The binding site on the TipAS antibiotic-recognition domain-containing protein from Actinomycetes posed a mixed chemical problem. Its helices carried aromatic and aliphatic side chains alongside lysine and arginine, so a binder had to cover nonpolar surface while accommodating charge. The binder was a 121-residue nanobody, numbered sequentially along its chain rather than by an antibody scheme. All structures and outcomes described here were computed, and none was tested experimentally.

Target sequence: MSALESFDHEQYRDEVVDQWGQEAWSRGQSWWKNLGELGQKSFLAEGSALRSGYASALSAGHTPDSEPVVELVERHRVWITQAWGGTAPTAEQFRGLADMYVADERFARHYGGPENATFVRDAIHAWTSRTTNS

Starting nanobody: QVQLQESGGGLVQPGGSLRLSCAASGRTISTDDMSWFRQAPGKEREFVAVAYAIGGSTFYADSVQGRFTVSRDDAKNTVYLQMNSLKPEDTAVYYCAISQYYAGGYVVDYWGQGTQVTVSA

In silico complex, binder last:
């Protein structure tokens, strides 16, 4: 295995492009590189706070559709919007991300394992159901 | 050019300890999640541990929980894996990895060359 091999990067790029298109990928790449170290740390700190918030809500017995969890989901959507260069995910895109958090072990471990990832997915699904107009 | 160089592998008796190091060059790891993976002969590469960039948190595979400790020293641009109570099933090539943030998710961007750990029964 070469130190320069970027197999996971290409696979993830393809996943993002398939789900959200080439423009979304390009904006996220540019945005991240332009943040600088302090901006990157600040962005990651919010990500960590969201992970901890969901884990605490689950541990405290809050339901995915409860008000404290709704607030986490709203912050989460803002956090993703920043990473997407200011373009908010559609309800379908947000649900797609949530499904991926459970289906992909890489993302499940990020949220603290399968049970925690499932809670996050359920929270996002509940939120998008309430905010979707027909 | 980003490079990861693992060291500290070797042959050890069951119950023994090893400390793996991974020195990064070509980038500062202060905003990177640093992971360890391993691949045993005839098996797929599996996750071992991650030291997250922010908050000092870690996560471990169930098979190593309580025996392995991942840590990082951002000032030295280095991540470590302390492996205690080693078992024959820990025999594998151990890889260090850098994850970068892209478009709302994490991916592994860079892999090290790997270092062999052999736990002789």
């Amino acid at each position: 295995m070469s130190a320069l091999e970027s197999f996971d990067h290409e696979q993830y790029r393809d996943e993002v492009v398939d789900q959200w298109g080439q423009e979304a990928w390009s904006r996220g790449q540019s945005w991240w590189k332009n943040l600088g170290e302090l901006g990157q740390k600040s962005f990651l700190a919010e990500g960590s706070a969201l992970r901890s918030g969901y884990a605490s809500a689950l541990s405290a017995g809050h339901t995915p559709d409860s008000e404290p969890v709704v607030e986490l989901v709203e912050r989460h959507r803002v956090w993703i919007t920043q990473a997407w260069g200011g373009t908010a995910p559609t309800a379908e895109q947000f649900r797609g991300l949530a499904d991926m958090y459970v289906a992909d072990e890489r993302f499940a471990r990020h949220y603290g394992g399968p049970e925690n990832a499932t809670f996050v997915r359920d929270a996002i699904h509940a939120w998008t159901s309430r905010t979707t107009n027909s | 050019q980003v490079q990861l160089q693992e060291s500290g592998g070797g042959l050890v008796q069951p119950g023994g300890s090893l400390r793996l190091s991974c020195a990064a060059s070509g980038r500062t790891i202060s905003t990177d999640d640093m992971s360890w993976f391993r691949q045993a002969p005839g098996k797929e590469r599996e996750f071992v541990a991650v030291a997250y960039a922010i908050g000092g948190s870690t996560f471990y595979a169930d098979s190593v929980q309580g025996r392995f400790t991942v840590s990082r020293d951002d000032a030295k641009n280095t991540v470590y894996l302390q492996m205690n109570s080693l078992k024959p099933e820990d025999t594998a090539v151990y890889y260090c990895a850098i994850s970068q943030y892209y478009a709302g998710g994490y991916v592994v961007d860079y892999w090290g060359q790997g270092t062999q750990v052999t736990v002789s029964a």

Each variant carried one nanobody mutation and was compared with the baseline, the best design up to that point. A mutation was carried forward only where stated.

A103N, in CDR3, reduced predicted binding. Ala103 had hydrogen-bonded through its backbone to target Trp84, whereas the variant could not be placed reliably. A larger, polar side chain may have been a poor match for these largely nonpolar surroundings.

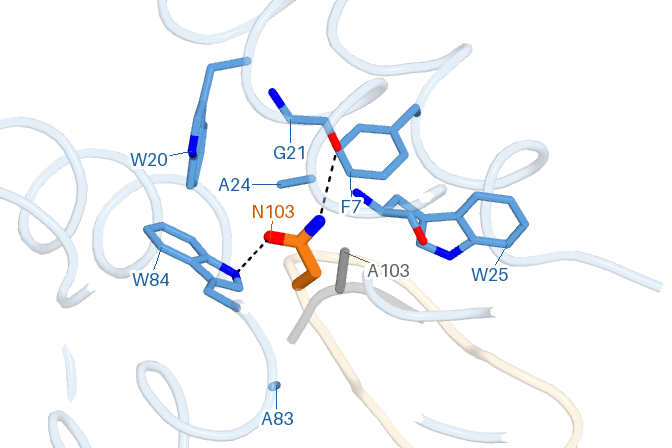
A103N near target Trp25, Ala83 and Trp84, with the old side chain in gray, the new one in orange and target residues in blue. These views use one predicted model apiece and draw its polar contacts as dashes; the discussion ignores those that don't recur across predictions.

I54R, in CDR2, ranked worse. Ile54 had rested against target Lys41, Leu44 and Ala45, and no dependable binding mode emerged with arginine. Exchanging a branched hydrocarbon for a positive charge beside a lysine was plausibly unfavorable.

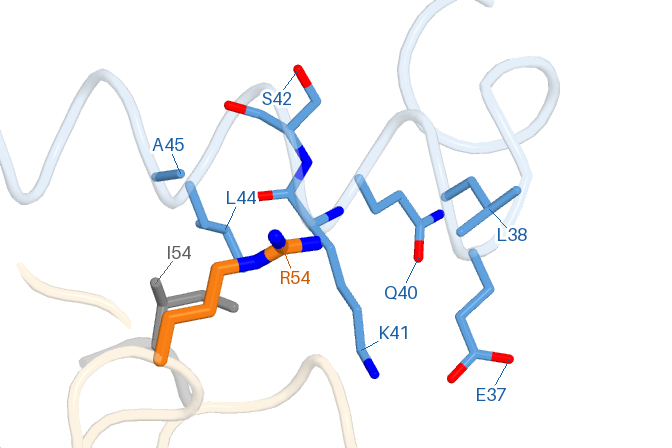
I54R laid onto the earlier pose, near target Lys41, Leu44 and Ala45.

F59Y, in CDR2, improved predicted binding and entered the baseline. Tyrosine kept the contacts of phenylalanine with target Arg109 and Gly112 and also reached Gly113. The hydroxyl seemed to extend the ring's coverage of this target loop, although no new hydrogen bond was seen.

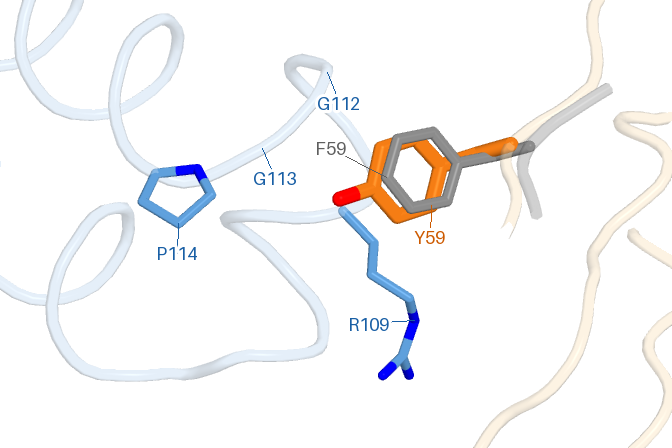
F59Y beside target Arg109, Gly112, Gly113 and Pro114.

Y102L, in CDR3, ranked better and was retained. Tyr102 had contacted target His9, Tyr12, Trp25 and Gln29, with a backbone hydrogen bond to Tyr12. Leucine instead met target Trp32, and the nanobody shifted. Its Tyr101 exchanged target Trp32 and Phe43 for Phe107, while its Ala103 gained target Trp79 and Ile80. The benefit may therefore have come from reseating the loop among hydrophobic residues more than from leucine's own contact.

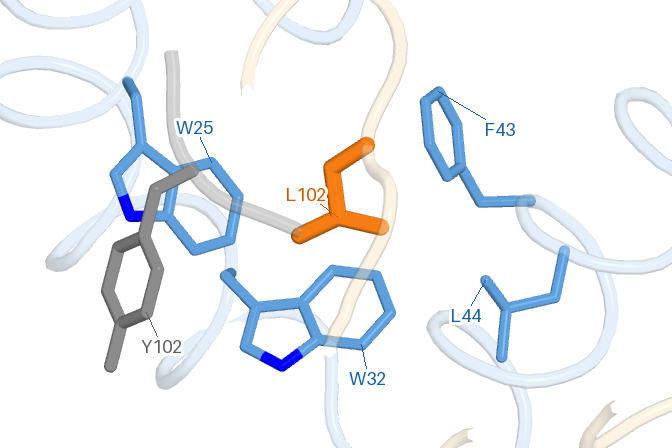
Y102L with the old binder laid onto the new pose, near target Trp25, Trp32, Phe43 and Leu44.

Y59H sharply reduced predicted binding. The CDR2 tyrosine had covered target Arg109, Gly112 and Gly113, but with histidine the complex was poorly defined. The smaller, more polar ring probably could not replace a six-membered aromatic face.

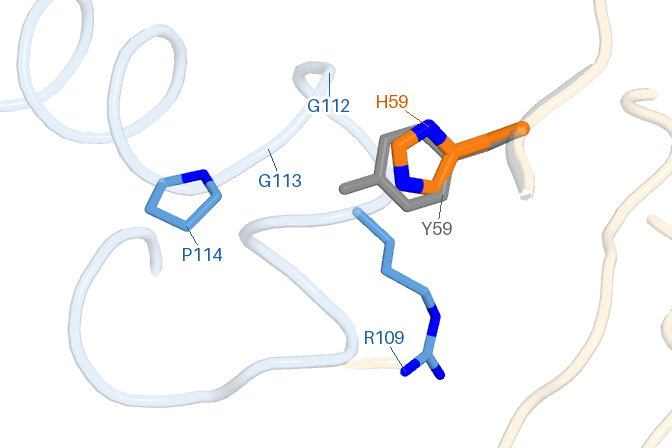
Y59H laid onto the earlier pose, beside target Arg109, Gly112 and Gly113.

With I54L, the design ranked worse. Leucine preserved the CDR2 contacts with target Lys41 and Leu44 but lost Ala45. Together with the arginine result, this suggested that the position needed isoleucine's particular branching as well as its hydrophobicity.

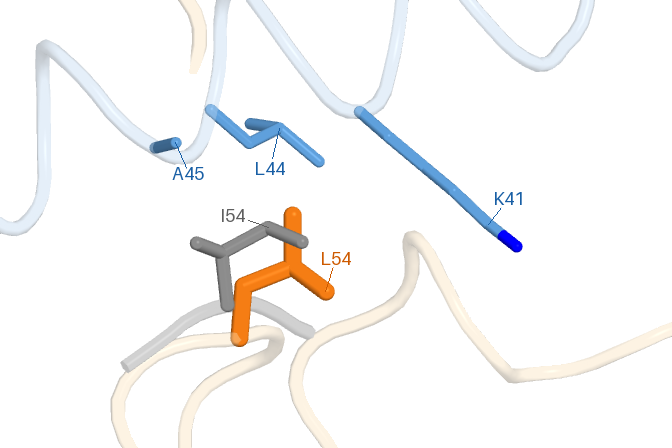
I54L beside target Lys41, Leu44 and Ala45.

Y59R ranked far worse. The tyrosine's packing against target Arg109, Gly112 and Gly113 gave way to an uncertain placement of the nanobody. Arginine removed the ring and may also have been repelled by target Arg109.

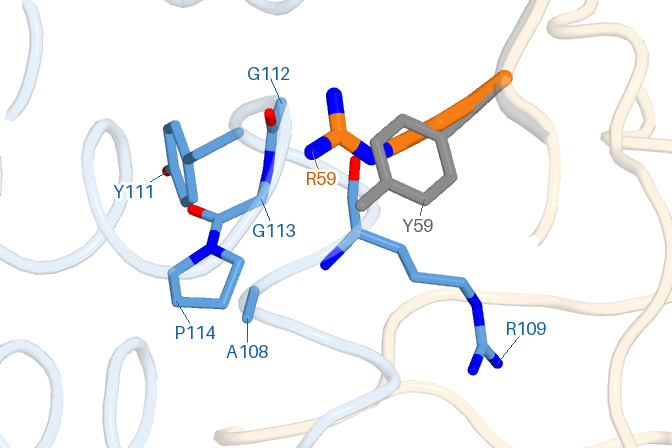
Y59R laid onto the earlier pose, near target Arg109, Gly112 and Gly113.

A103I greatly reduced predicted binding. Ala103 now sat against target Phe43, Trp79 and Ile80, whereas isoleucine met Trp79 and Ala83. The nanobody moved, and its framework Tyr95 picked up target Leu4. Since both polar and nonpolar replacements had fared worse than alanine, space at this CDR3 position was probably limited.

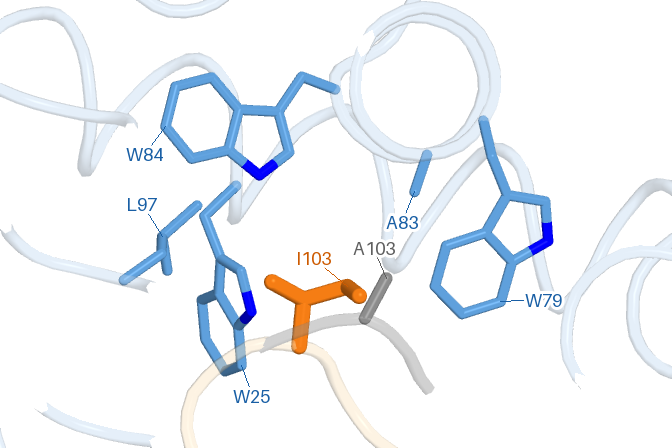
A103I with the old binder laid onto the new pose, near target Trp79, Ala83 and Trp84.

Q100W, in CDR3, improved predicted binding and joined the baseline. Glutamine had only grazed target Trp32, while tryptophan packed against both Trp32 and Leu44, its broad indole apparently covering underused nonpolar surface. The pose also shifted. Nanobody Thr28 gained a backbone hydrogen bond to target Lys41, framework Phe37 reached target Arg109, and CDR2 Tyr52 reached target Gly112. In exchange, CDR1 Ser30 lost its hydrogen bond to target Glu37, and its neighbor Thr31 lost both hydrogen bonding and packing with target Gln40.

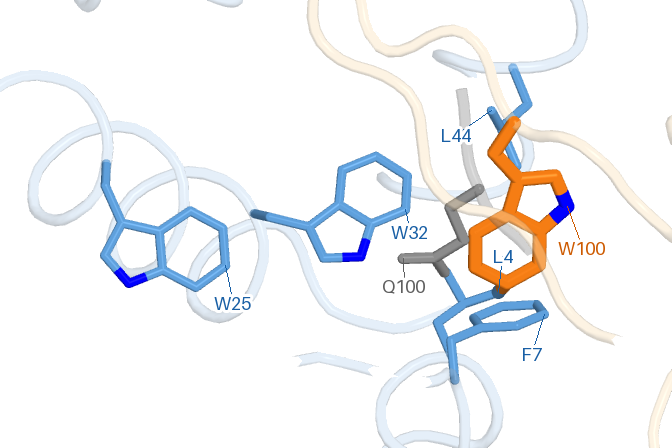
Q100W near target Trp25, Trp32 and Leu44.

W100Y ranked worse. Tyrosine held on to target Leu44 but not Trp32, suggesting that a single ring was too small to bridge the two.

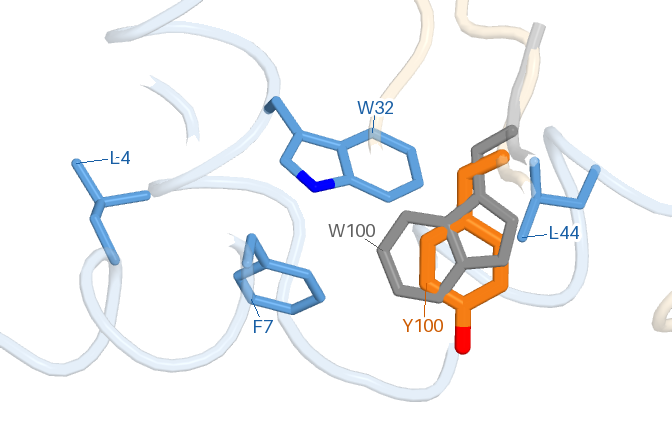
W100Y near target Trp32 and Leu44.

Y101H, in CDR3, left predicted binding much reduced. Tyr101 had hydrogen-bonded to the backbone of target Arg106 and lain against Arg106, Phe107 and His110. The histidine variant had no reliable pose, perhaps because the shorter side chain could not supply both the packing and the bond.

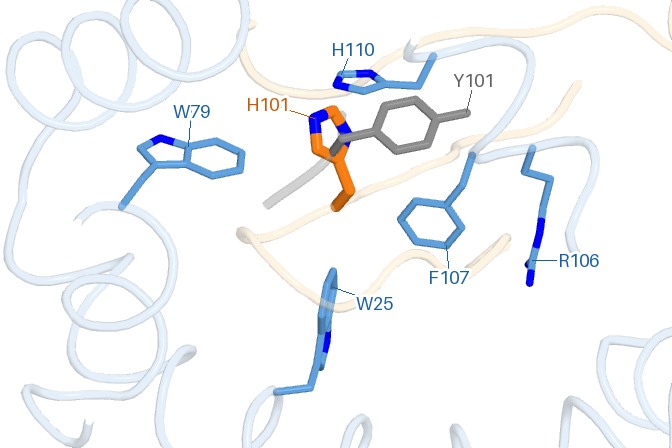
Y101H near target Arg106, Phe107 and His110.

L102N ranked worse. Leucine's contact with target Trp32 was replaced by a marginal approach to Ala83. Elsewhere, nanobody Tyr52 and Tyr110 gained packing with target Arg109 and Ala3, respectively, while nanobody Tyr101 and Tyr106 lost packing with target Arg106 and Trp25. Because asparagine is close to leucine in size, leucine's advantage over tyrosine probably involved nonpolar character as well as smaller bulk.

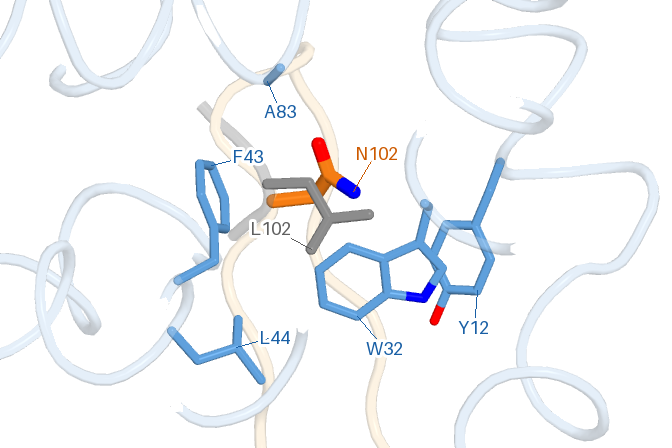
L102N near target Trp32, Phe43 and Ala83.

Y52R, in CDR2, strongly reduced predicted binding. Tyr52 had contacted target Arg51, His110 and Gly112 and hydrogen-bonded to the backbone of Arg109. No convincing complex was obtained with arginine, which lacked the ring and presumably brought unwelcome charge near the target's arginines.

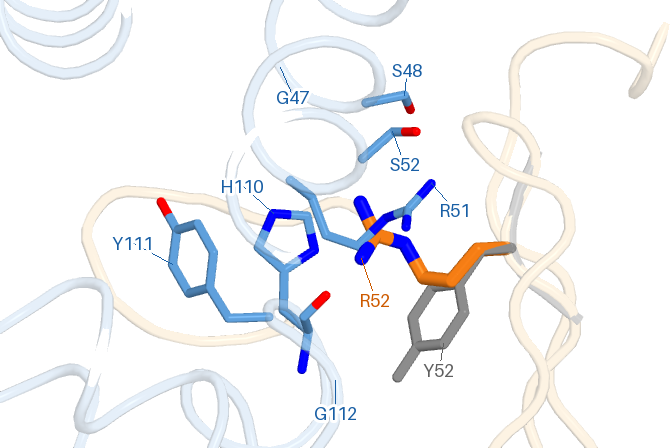
Y52R laid onto the earlier pose, near target Arg51, His110 and Gly112.

A53S, at the adjacent CDR2 position, ranked far worse. Ala53 had made only slight contact with target Arg51, yet adding a hydroxyl left the binding mode unresolved. The contacts did not explain so large an effect.

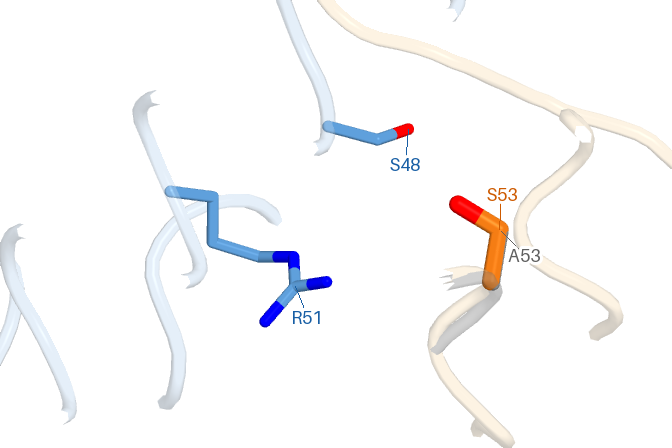
A53S laid onto the earlier pose, near target Ser48 and Arg51.

With G55R, also in CDR2, predicted binding was greatly reduced. Gly55 had just brushed target Ser52, and the variant could not be positioned with confidence. That faint contact explained little, although the loop may have needed glycine's small size or backbone freedom.

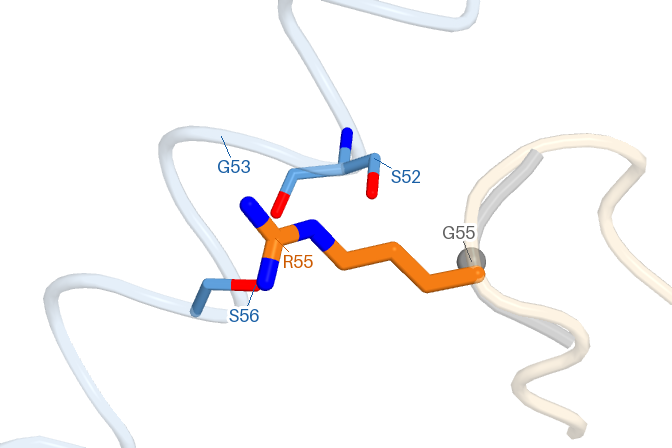
G55R laid onto the earlier pose, near target Ser52, Gly53 and Ser56.

Y106F, in CDR3, ranked far worse. Tyr106 had leaned on target Tyr12, Val16 and Trp25, and the phenylalanine variant gave no well-defined complex. The hydroxyl appeared to matter, but it had made no identified hydrogen bond to the target, so the reason remained unclear.

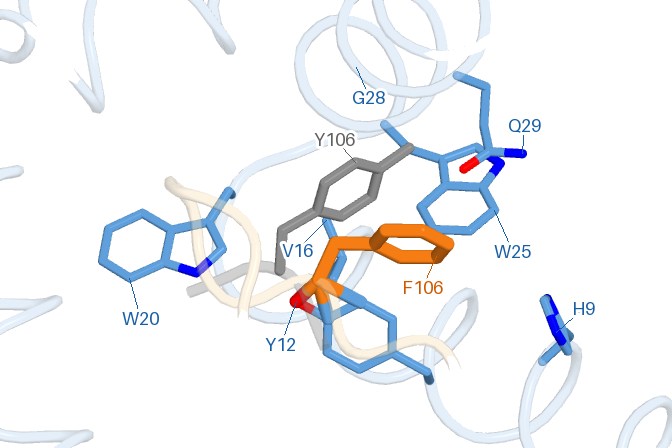
Y106F near target Tyr12, Val16 and Trp25.

T31S, in CDR1, left predicted binding essentially unchanged and was not adopted. Threonine had lightly touched target Lys41, Ala45 and Ser48, and serine still skimmed Lys41 and Ser48. The lost methyl group apparently contributed little at this edge of the interface.

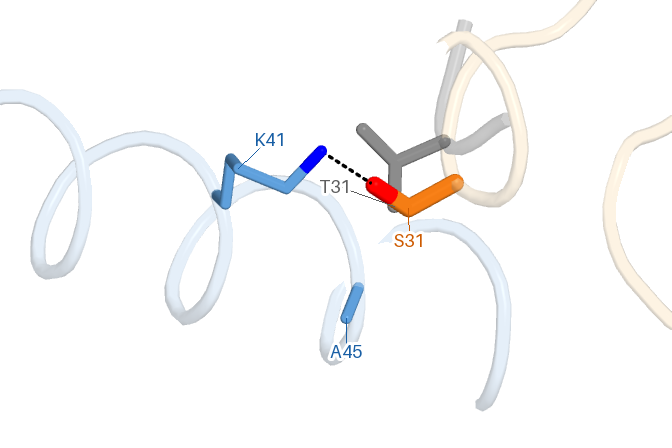
T31S near target Lys41 and Ala45.

The best design combined F59Y, Q100W and Y102L. It ranked far better than the starting nanobody, and its interface was predicted with moderate confidence.

Final nanobody: QVQLQESGGGLVQPGGSLRLSCAASGRTISTDDMSWFRQAPGKEREFVAVAYAIGGSTYYADSVQGRFTVSRDDAKNTVYLQMNSLKPEDTAVYYCAISWYLAGGYVVDYWGQGTQVTVSA

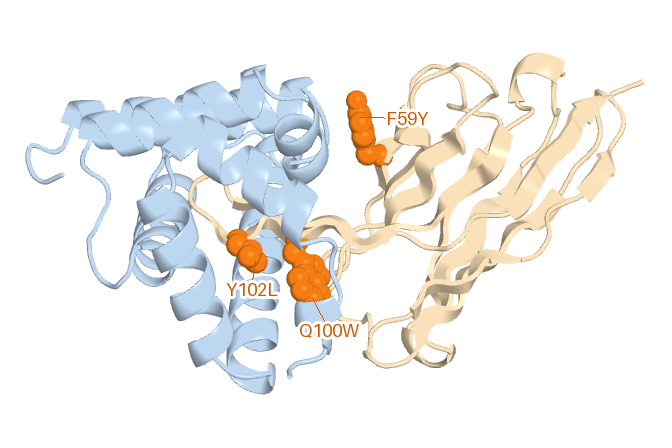
The final complex, with the target in pale blue, the nanobody in pale orange and the side chains changed by F59Y, Q100W and Y102L as orange spheres.

The predictions favored a binder whose CDR3 fitted the target's hydrophobic helices with carefully sized side chains. These were a large indole at position 100 spanning target Trp32 and Leu44, leucine at 102 against target Trp32, and a small alanine at 103 among target Phe43, Trp79 and Ile80. Tyrosine was preferred at 106, against target Tyr12, Val16 and Trp25. It was also preferred at 52, 59 and 101, along the target stretch from Arg106 to Gly113, where the rings supplied packing and those at 52 and 101 added hydrogen bonds to the target backbone. Isoleucine was favored at 54, although its alternatives were tested before it came to lie against target Ser48, Ala49 and Ser52.

The predictions disfavored arginine at binder positions 52, 54, 55 and 59, histidine at 59 and 101, asparagine at 102, and the enlargements tried at Ala53, Gly55 and Ala103. Even conservative exchanges were costly at 54, 100 and 106, whereas the lightly engaged position 31 accepted either threonine or serine.